Mutating a nanobody against a Gregarina methionine sulfoxide reductase

The target is peptide-methionine (S)-S-oxide reductase from Gregarina niphandrodes, a type of enzyme that repairs oxidized methionine. The site spans several helices and neighboring loops, with a mix of hydrophobic and charged side chains.

Target sequence: MINRVTLAGGCFWCHQEIFKNLRGVEECVVGYCGGVAGVVPTYETVDDTDHAEVVHIVYDDDLISLDQLFDAFFLVHDPTQLDRQGEDQGRQYRSAIFVHNAKDLQTAQDAIGRAKKLWEVEGAHIPRTVVTTVQLVPVSDFYRAEDYHQNFAVKNPKNEYCKRVVNEKVRDARKLLRDLMKPTSAPVPNRPELPAAESSESKQLPCN

Starting nanobody: EVQLVESGGGLVQAGGSLRLSCVASGISSGLYFMAWYRQPPGNERDWVATINRFSTYYADSVKGRFTVSRDNAKNTLYLQMNSLEPEDTATYYCWDRLTDIWGQGTLVTVSS

Predicted complex (target, then binder):
């Protein structure tokens, strides 16, 4: 059965490259979600509209479970960083799960429980807790990002942020997620039929 | 199955240094969620340091003196221990948090 989930875990270029290559993921599209209702975000305005950078995932639950997608999500970003991810500061880089079906709320909470066992450091002077939020939202709250953001890491291998941050994260994630990866000959579709943000008004600048 | 073997422990004078190694076998995904713990004689295991994919964390008692690192090409986790004090005397264990496997430990003794 085909299902959808939307995940925020920092710069969406990294997450697109990781999730598009998982088995059962039919589409993986970068965009924005979780902001002011009815306000259409762009890359330039996303911080002002309170949207997160996200990947929208269309998956076949016969080939990969939602629990497996959430476990992958928590392996590939640090869910203990409030309103940031590494060098990327701001609410657009927050850790968040947006589910599109009410039955998926419990699955998300269970996954957060597992992530706490992996990420929370006991006895540390600075308490580290999983700050990931979970929301049930309609699919229409996801806005597809501008076309130049789609598959950005592949299109721009010499970009300094991609060389320094994206490529390392993707390489490490592929090792961690090896049992969930597609066979090497099958690329992930990356152009879903979804509402999209207006791309013609965006500046050309990427996350860096 | 994952197996973890610590080494590099021994007798050292206060103020000295040691580097512990934790060599992993059977790991296919890398050493991305690891920790060091220590058990002083007659006491419970205490947390020392944690290394995840992105960050390192240290107990206050070792901060600035100890450094955790990994070499995924060698499947080895390291704990560099500097400015050792007698209270650092313990059996040191590495722990793979992802698989919940512990090593057998290596004894560090710091003399006055």
């Amino acid at each position: 059965m085909i299902n959808r989930v939307t995940l925020a875990g920092g710069c969406f270029w990294c997450h697109q490259e990781i999730f598009k290559n998982l088995r059962g993921v039919e589409e993986c599209v970068v965009g924005y979600c979780g902001g002011v209702a009815g306000v259409v975000p762009t890359y330039e305005t996303v911080d002002d509209t309170d949207h997160a950078e996200v990947v929208h995932i269309v998956y076949d639950d016969d080939l990969i479970s939602l629990d497996q997608l959430f476990d992958a999500f928590f392996l590939v970003h640090d869910p203990t960083q409030l309103d940031r991810q590494g060098e990327d500061q701001g609410r657009q880089y927050r850790s968040a799960i947006f589910v599109h079906n009410a039955k998926d709320l419990q699955t998300a909470q269970d996954a957060i429980g597992r992530a706490k066992k992996l990420w929370e450091v006991e006895g540390a002077h600075i308490p580290r807790t999983v700050v990931t939020t979970v929301q049930l939202v309609p699919v229409s709250d996801f806005y597809r990002a501008e076309d130049y953001h789609q598959n950005f890491a592949v299109k721009n291998p010499k970009n300094e942020y991609c060389k320094r941050v994206v490529n390392e994260k993707v390489r490490d994630a592929r090792k961690l997620l090896r049992d969930l990866m597609k066979p090497t000959s099958a690329p992930v579709p990356n152009r879903p039929e979804l509402p999209a943000a207006e791309s013609s008004e965006s500046k050309q600048l990427p996350c860096n | 199955e994952v197996q973890l073997v610590e080494s590099g422990g021994g007798l050292v004078q206060a103020g000295g240094s040691l580097r512990l190694s934790c060599v992993a076998s059977g790991i296919s995904s890398g050493l991305y969620f690891m920790a060091w713990y220590r058990q002083p004689p007659g006491n419970e295991r205490d947390w020392v340091a944690t290394i995840n994919r992105f960050s390192t964390y240290y107990a206050d008692s070792v901060k600035g003196r100890f450094t955790v690192s990994r070499d995924n090409a060698k499947n080895t986790l390291y704990l560099q221990m500097n400015s050792l004090e007698p209270e650092d005397t313990a059996t040191y264990y590495c722990w793979d948090r992802l698989t919940d496997i512990w090593g057998q430990g290596t004894l560090v003794t710091v003399s006055s």

Residues are numbered sequentially along each chain, without an antibody numbering scheme. All structures and outcomes here come from a computational model, so they are plausible predictions that no experiment has checked. Each variant is built on the best design so far and compared with it. Mutations are always in the nanobody, and the residues they contact belong to the target.

The first variant has tyrosine in place of Asn52 and asparagine in place of Phe54, both in CDR2. Both original residues lie against the target's Trp119, and Phe54 also meets His77 and Asp78. Predicted binding is much weaker. The model cannot place the nanobody reliably, perhaps because a ring is lost at 54 or crowded in at 52.

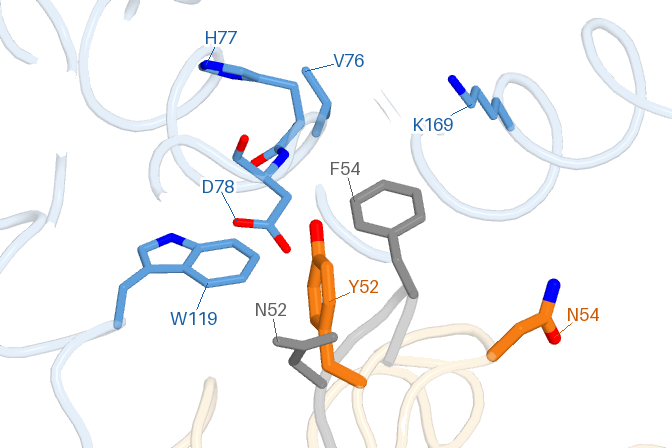
Tyrosine for Asn52 and asparagine for Phe54 near the target's His77, Asp78 and Trp119, with old side chains gray, new ones orange and target residues blue. Here and below, any dashes link polar atoms that lie close in one sampled model; the text follows the consensus of the predictions, so the two can differ.

Next come tryptophan in place of Ser29 (CDR1), isoleucine in place of both Thr50 and Arg53 (CDR2), and serine in place of Arg97 (CDR3). Ser29 and Arg53 touch Leu176, Thr50 touches Val121, and Arg97 touches Leu118. Arg53 also hydrogen bonds to the target backbone at Leu75 and Lys169, as Arg97 does at Glu120. The predicted effect is negative. No dependable pose emerges, possibly because the shorter replacements cannot supply the arginines' bonds.

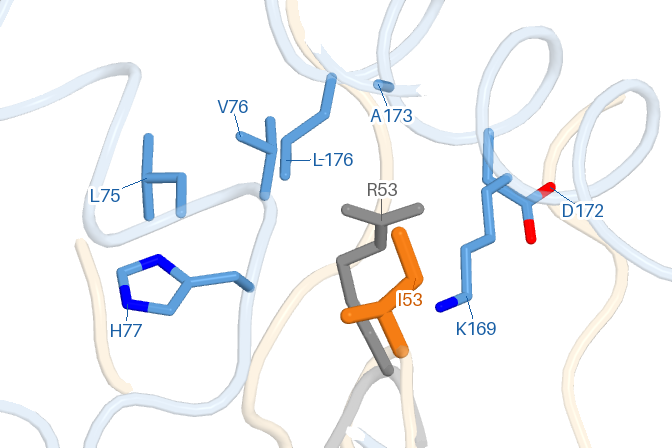
Isoleucine for Arg53 near the target's Leu75, Lys169 and Leu176.

Another variant puts serine in place of Tyr32, leucine in place of Phe33, tyrosine in place of Phe54 and valine in place of Arg97. In CDR1, Tyr32 bonds to Asp172 and leans on Leu176, while Phe33 sits against Leu75, Leu118 and Trp119. Phe54 and Arg97 flank that patch. This is expected to hurt badly. The binding position becomes uncertain, and lost aromatic surface in CDR1 is one plausible cause.

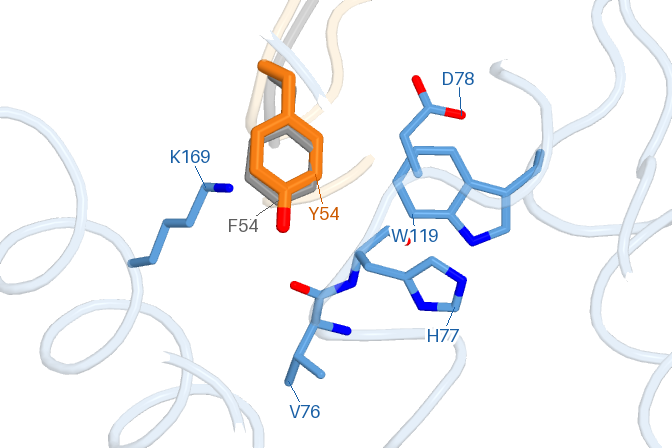
Tyrosine for Phe54, overlaid on the earlier pose near the target's His77, Asp78 and Trp119.

Now take proline in place of Ser28, aspartate in place of Tyr32, leucine in place of Arg53 and asparagine in place of Ser55. Ser28 grazes Lys175 and Arg178, Ser55 has no lasting partner, and Tyr32 and Arg53 both make hydrogen bonds. Predicted binding is weaker. Asp32 still touches Leu176 but loses the bond to Asp172, whose charge may repel it. Leu53 only brushes the target, Asn55 grazes Asp78, and Pro28 adds no stable contact.

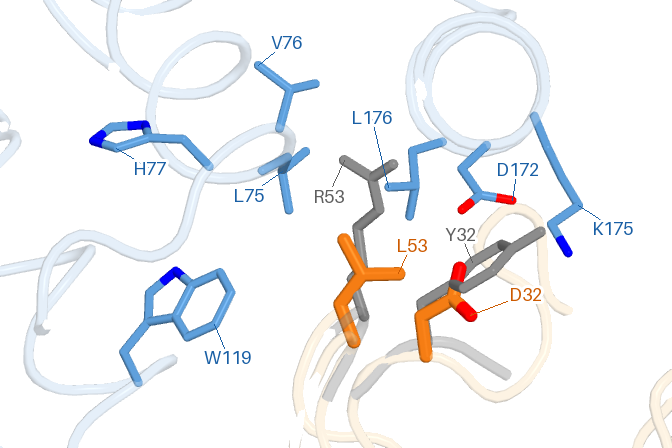
Leucine for Arg53 and aspartate for Tyr32 near the target's Leu75, Asp172 and Leu176.

The following variant has glycine in place of Ser28, isoleucine in place of Tyr32, serine in place of Tyr57 and threonine in place of Leu98. Tyr32 covers Asp172 and Leu176, Tyr57 in CDR2 rests on Val121 and Arg128, and Ser28 and CDR3's Leu98 make only glancing contact. The predicted effect is strongly negative. There is no trustworthy pose, though shrinking all of these side chains probably leaves less surface to bury.

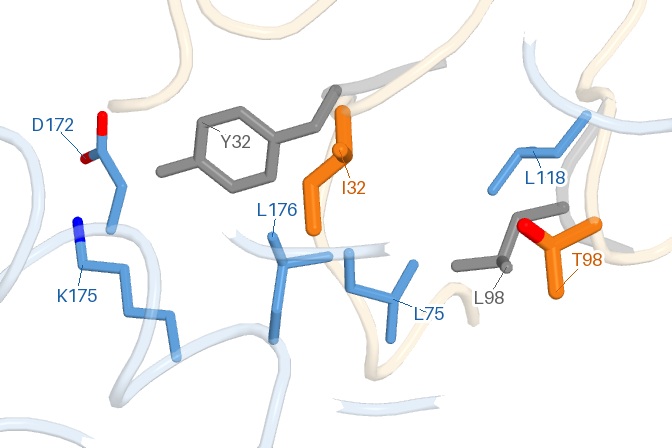
Isoleucine for Tyr32 and threonine for Leu98, overlaid on the earlier pose near the target's Leu75, Leu118, Asp172 and Leu176.

Within CDR1, consider asparagine in place of Ser29 and phenylalanine in place of Tyr32. Both old residues touch Leu176, and the tyrosine bonds to Asp172. Predicted binding is stronger, and this becomes the best design so far. Asn29 adds a hydrogen bond to the backbone of Leu176. Phe32 gives up the Asp172 bond but lies against Asp172, Lys175 and Leu176, and the nanobody's Arg97 gains a salt bridge with Glu122. Adding a backbone bond while keeping the ring may explain the gain.

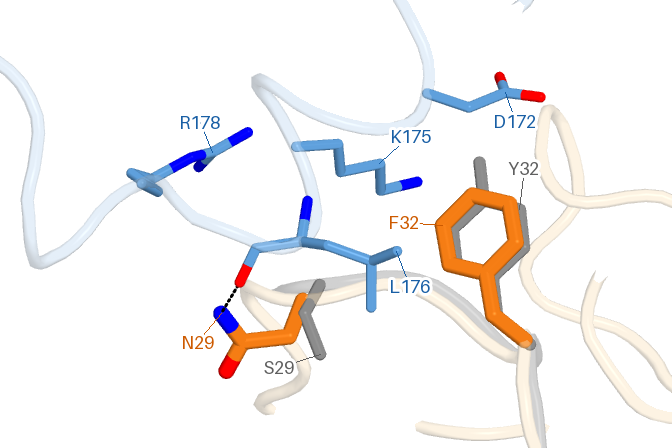
Phenylalanine for Tyr32 and asparagine for Ser29 near the target's Asp172, Lys175 and Leu176.

On that background go threonine in place of Ser28, tyrosine in place of Phe32, aspartate in place of Tyr57 and arginine in place of Thr99. Ser28 skims Lys175 and Arg178, Phe32 lies along the same helix, Tyr57 touches Val121 and bonds to Arg128, and Thr99 in CDR3 has no stable partner. The combination is expected to help, and all four mutations are carried forward.

Thr28 rests on Arg178 and makes a backbone hydrogen bond with it, and Tyr32 restores the Asp172 bond. Asp57 forms a salt bridge with Arg128, which the nanobody's Ser55 now also bonds to. Arg99 finds no partner, and Arg97 loses its bridge to Glu122. The new polar pairings probably outweigh that loss, but no single mutation can take the credit.

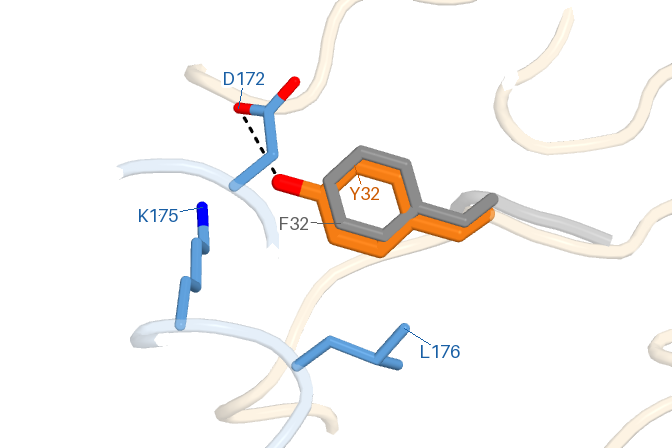
Tyrosine for Phe32 near the target's Asp172, Lys175 and Leu176.

The next variant has tyrosine in place of Arg53 and asparagine in place of Arg97. Arg53 bonds to the backbone of Leu75 and Lys169, and Arg97 now bonds to that of Lys117, Leu118 and Glu120. Predicted binding is weaker. Tyr53 bonds to the backbone at Lys169 and Ala173, but Asn97 keeps only the Leu118 bond, and the nanobody's Trp47 and Thr50 lose touch with Val121. Arginine's reach and multiple hydrogen bond donors seem hard to replace.

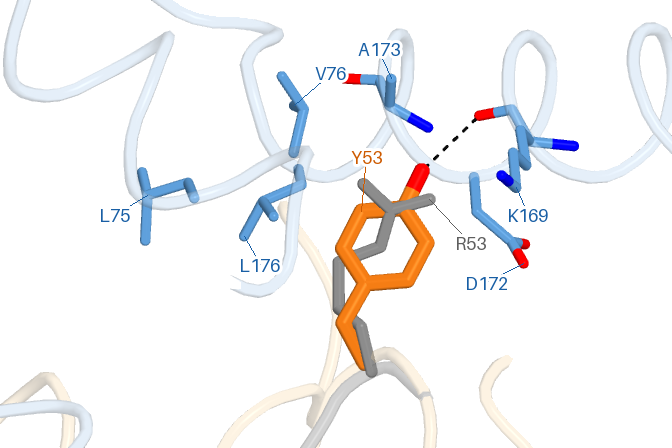
Tyrosine for Arg53 near the target's Val76, Lys169, Asp172 and Ala173.

Then there is tyrosine in place of both Asn29 and Ser55, which hydrogen bond to the Leu176 backbone and to Arg128 respectively. This is expected to hurt. Tyr55 keeps its bond and reaches Trp119, but Tyr29 trades its bond for contact with Lys175, and Arg97 lets go of Glu120. The added bulk apparently does not repay the lost backbone bonds.

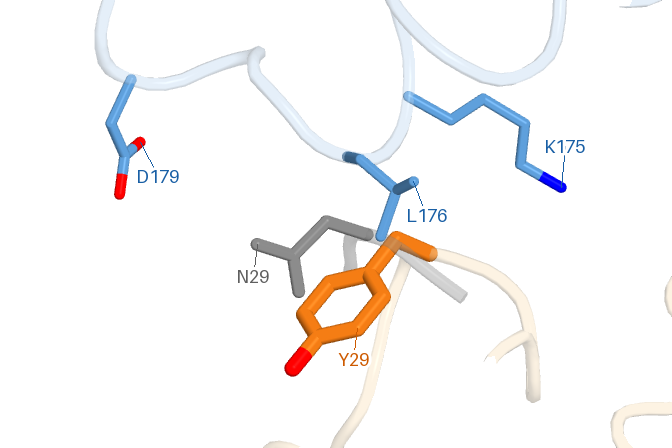
Tyrosine for Asn29 near the target's Lys175, Leu176 and Asp179.

Another pairing is tyrosine in place of Phe54, which nestles among Val76, His77, Asp78 and Trp119, and asparagine in place of the backbone-binding Arg97. The predicted effect is large and negative. The model settles on no clear pose. Asn97 did less damage alongside Tyr53, which hints that a hydroxyl fits poorly at 54, although the companion mutations differ.

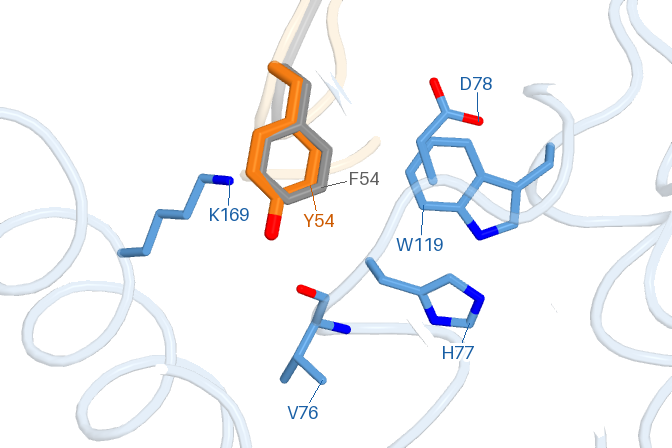
Tyrosine for Phe54, overlaid on the earlier pose near the target's Val76, His77, Asp78 and Trp119.

A further variant has tyrosine in place of Asn29, arginine in place of Ser55, tryptophan in place of Asp57 and tyrosine in place of Leu98. Asn29 bonds to Leu176, Ser55 and Asp57 hold Arg128, and Leu98 now sits on Leu75 and Leu118. Predicted binding is far weaker. The nanobody shifts, Tyr29 keeps contact without the bond, and Tyr98 only skims the surface. Arg55 and Trp57 reach Trp119, but Arg128 now faces a positive charge instead of a negative one, which is probably costly.

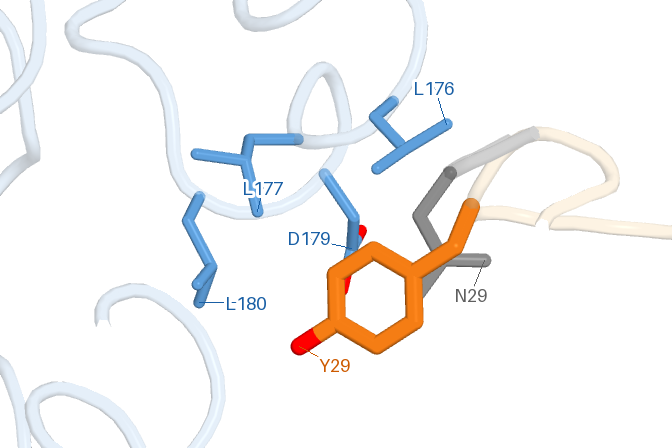
Tyrosine for Asn29 near the target's Leu176, Asp179 and Leu180, with the old nanobody overlaid on the new pose.

Next is tyrosine in place of Asn29, tryptophan in place of Thr50, valine in place of Arg53 and asparagine in place of Phe54. The old residues touch Leu176, Val121, the Leu75 and Lys169 backbone, and the Trp119 patch, in that order. These mutations are expected to hurt a great deal. Trp50 extends to Arg128, but Tyr29 and Val53 make only faint contact and Asn54 makes none that lasts. The smaller residues at 53 and 54 likely fall short of the surface.

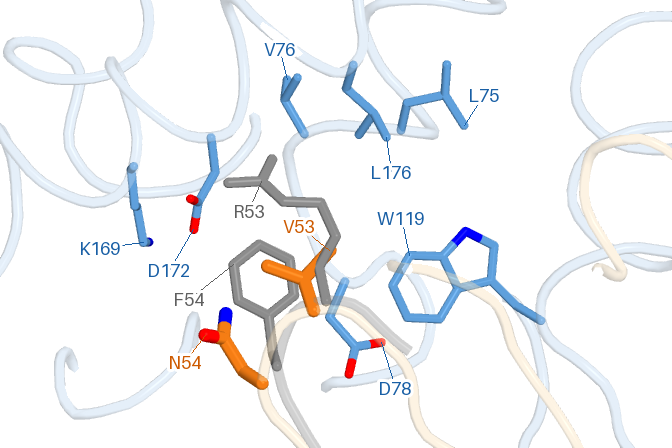
Valine for Arg53 and asparagine for Phe54 near the target's Leu75, Asp78, Trp119 and Lys169.

In CDR2, take isoleucine in place of Thr50, which touches Val121, and tryptophan in place of Asp57, the partner of Arg128. Predicted binding is much weaker. Ile50 keeps its contact and Trp57 lies on Ile126 and Arg128, but the salt bridge and the Ser55 bond disappear. The framework's Trp47 and Asp60 also lose Val121 and His125. Since tyrosine was workable at 57 earlier, tryptophan's bulk may matter as well as the missing charge.

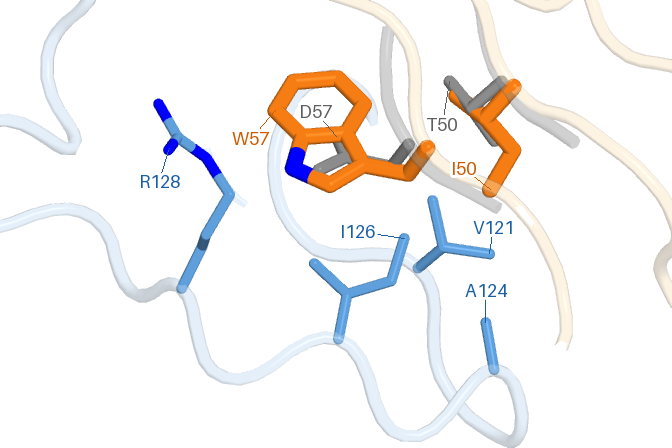
Tryptophan for Asp57 and isoleucine for Thr50 near the target's Val121, Ile126 and Arg128.

Two residue types trade places with arginine in place of Phe33 and phenylalanine in place of Arg53. Phe33 covers Leu75, Leu118 and Trp119, while Arg53 bonds to the target backbone. The predicted effect is sharply negative. No reliable pose remains, plausibly because a charge lands on a hydrophobic patch while a nonpolar ring replaces a hydrogen bond donor.

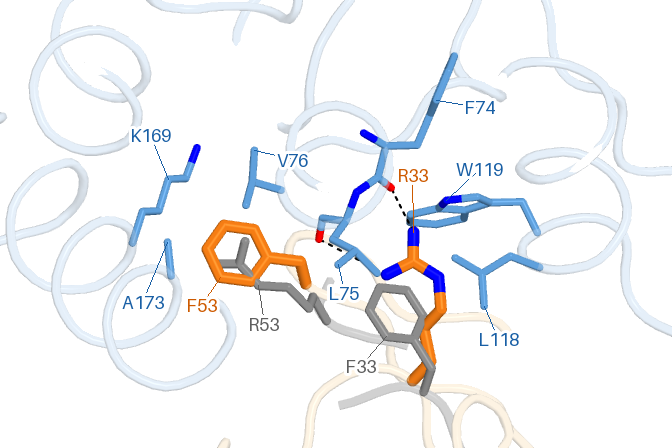
Phenylalanine for Arg53 and arginine for Phe33 near the target's Leu75, Leu118, Trp119 and Lys169.

Another variant has lysine in place of Tyr32, which lies on Asp172 and Leu176, and tryptophan in place of Phe33 on the hydrophobic patch. This is expected to hurt severely. The model gives no convincing placement. Lysine could in principle pair with Asp172, but it lacks a flat ring, and tryptophan may be too large at 33.

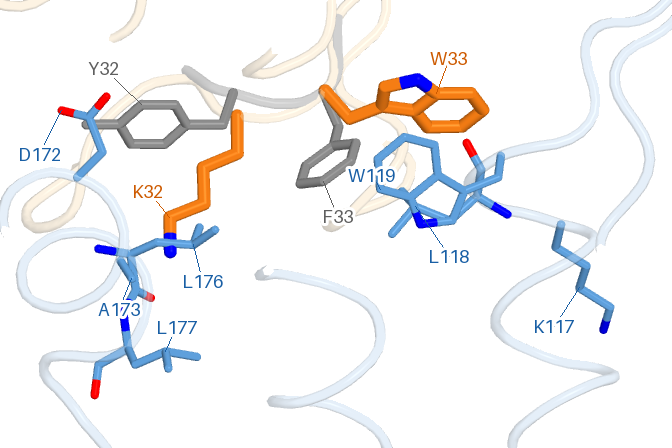
Tryptophan for Phe33 and lysine for Tyr32, overlaid on the earlier pose near the target's Leu118, Trp119, Asp172 and Leu176.

Now consider tryptophan in place of Thr50, next to Val121, and glutamate in place of Ser55, which bonds to Arg128. Predicted binding is weaker. Trp50 touches Val121 and Arg128, and Glu55 forms a salt bridge with Arg128, but Asp57 loses its own. Glu55 also sits near the target's Asp78, so it probably adds repulsion while merely replacing an existing bridge.

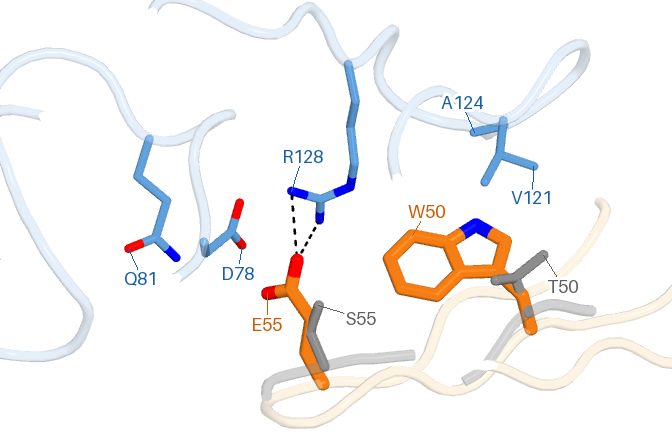
Glutamate for Ser55 and tryptophan for Thr50 near the target's Asp78, Val121 and Arg128.

The next set is glutamate in place of Thr28, aspartate in place of Asn29, valine in place of Phe54 and leucine in place of Arg97. Thr28 and Asn29 bond to Arg178 and Leu176, Phe54 lies by Trp119, and Arg97 grips the backbone around Leu118. The predicted effect is heavily negative. Glu28 gains a salt bridge with Arg178, but Asp29 loses the Leu176 bond, Val54 reaches only Asp78, and Leu97 hardly makes contact. The new bridge seems too little to offset those losses.

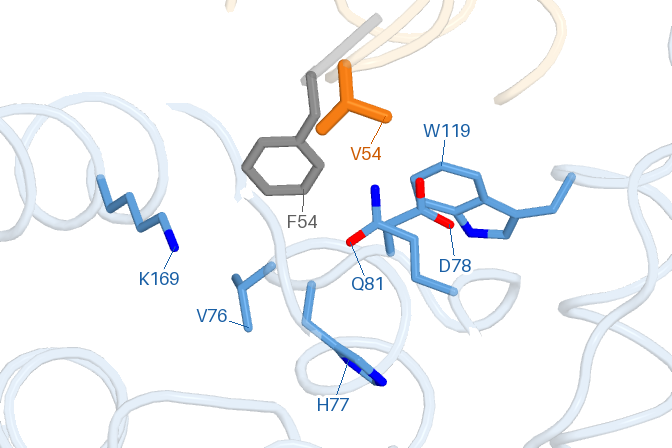
Valine for Phe54 near the target's Val76, His77, Asp78 and Trp119.

Then come leucine in place of both Arg53 and Phe54, proline in place of Ser55 and phenylalanine in place of Arg97. The arginines bond to the target backbone, Phe54 meets Trp119, and Ser55 bonds to Arg128. Predicted binding is far weaker. The pose is unresolved, likely because none of the new side chains can hydrogen bond, and proline may also distort CDR2.

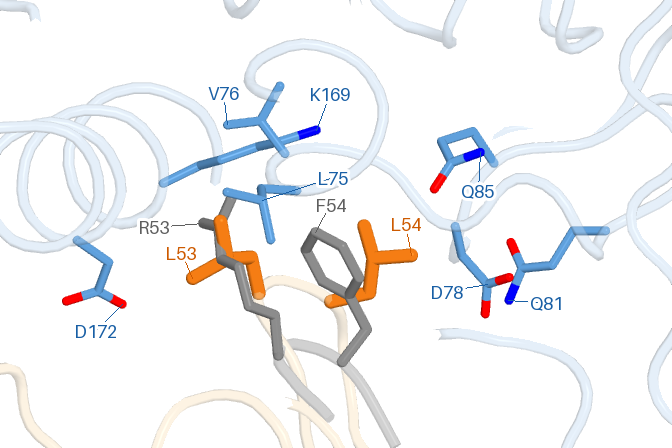
Leucine for both Arg53 and Phe54 near the target's Leu75, Val76, Asp78 and Lys169.

The best design overall is the seventh variant, which differs from the start by Thr28, Asn29, Asp57 and Arg99. Its predicted binding is much stronger than the starting nanobody's, though the modelled interface is only moderately confident.

Final sequence: EVQLVESGGGLVQAGGSLRLSCVASGITNGLYFMAWYRQPPGNERDWVATINRFSTDYADSVKGRFTVSRDNAKNTLYLQMNSLEPEDTATYYCWDRLRDIWGQGTLVTVSS

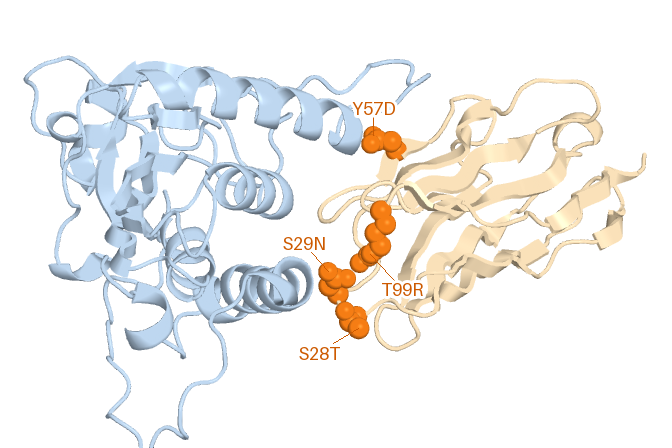
The final complex, with the target pale blue, the nanobody pale orange and the side chains that differ from the start as orange spheres.

Since mutations always came in groups, preferences at single positions are inferences. At the center, the predictions favor phenylalanine at nanobody positions 33 and 54, against the target's Leu75, Val76, Leu118 and Trp119, supported by Asn52 and Leu98. They favor arginine at 53 and 97 for bonding to the target backbone. Along the target helix carrying Asp172 to Arg178, they favor Thr28, Asn29 and a tyrosine or phenylalanine ring at 32. On the other side, the nanobody's Ser55 and Asp57 suit the target's Arg128, with Trp47 and a small Thr50 against Val121. The things to avoid are replacing those rings or arginines, bulky residues at 29 and 50, tryptophan at 57, and a charge at 55, which lies between the target's Asp78 and Arg128.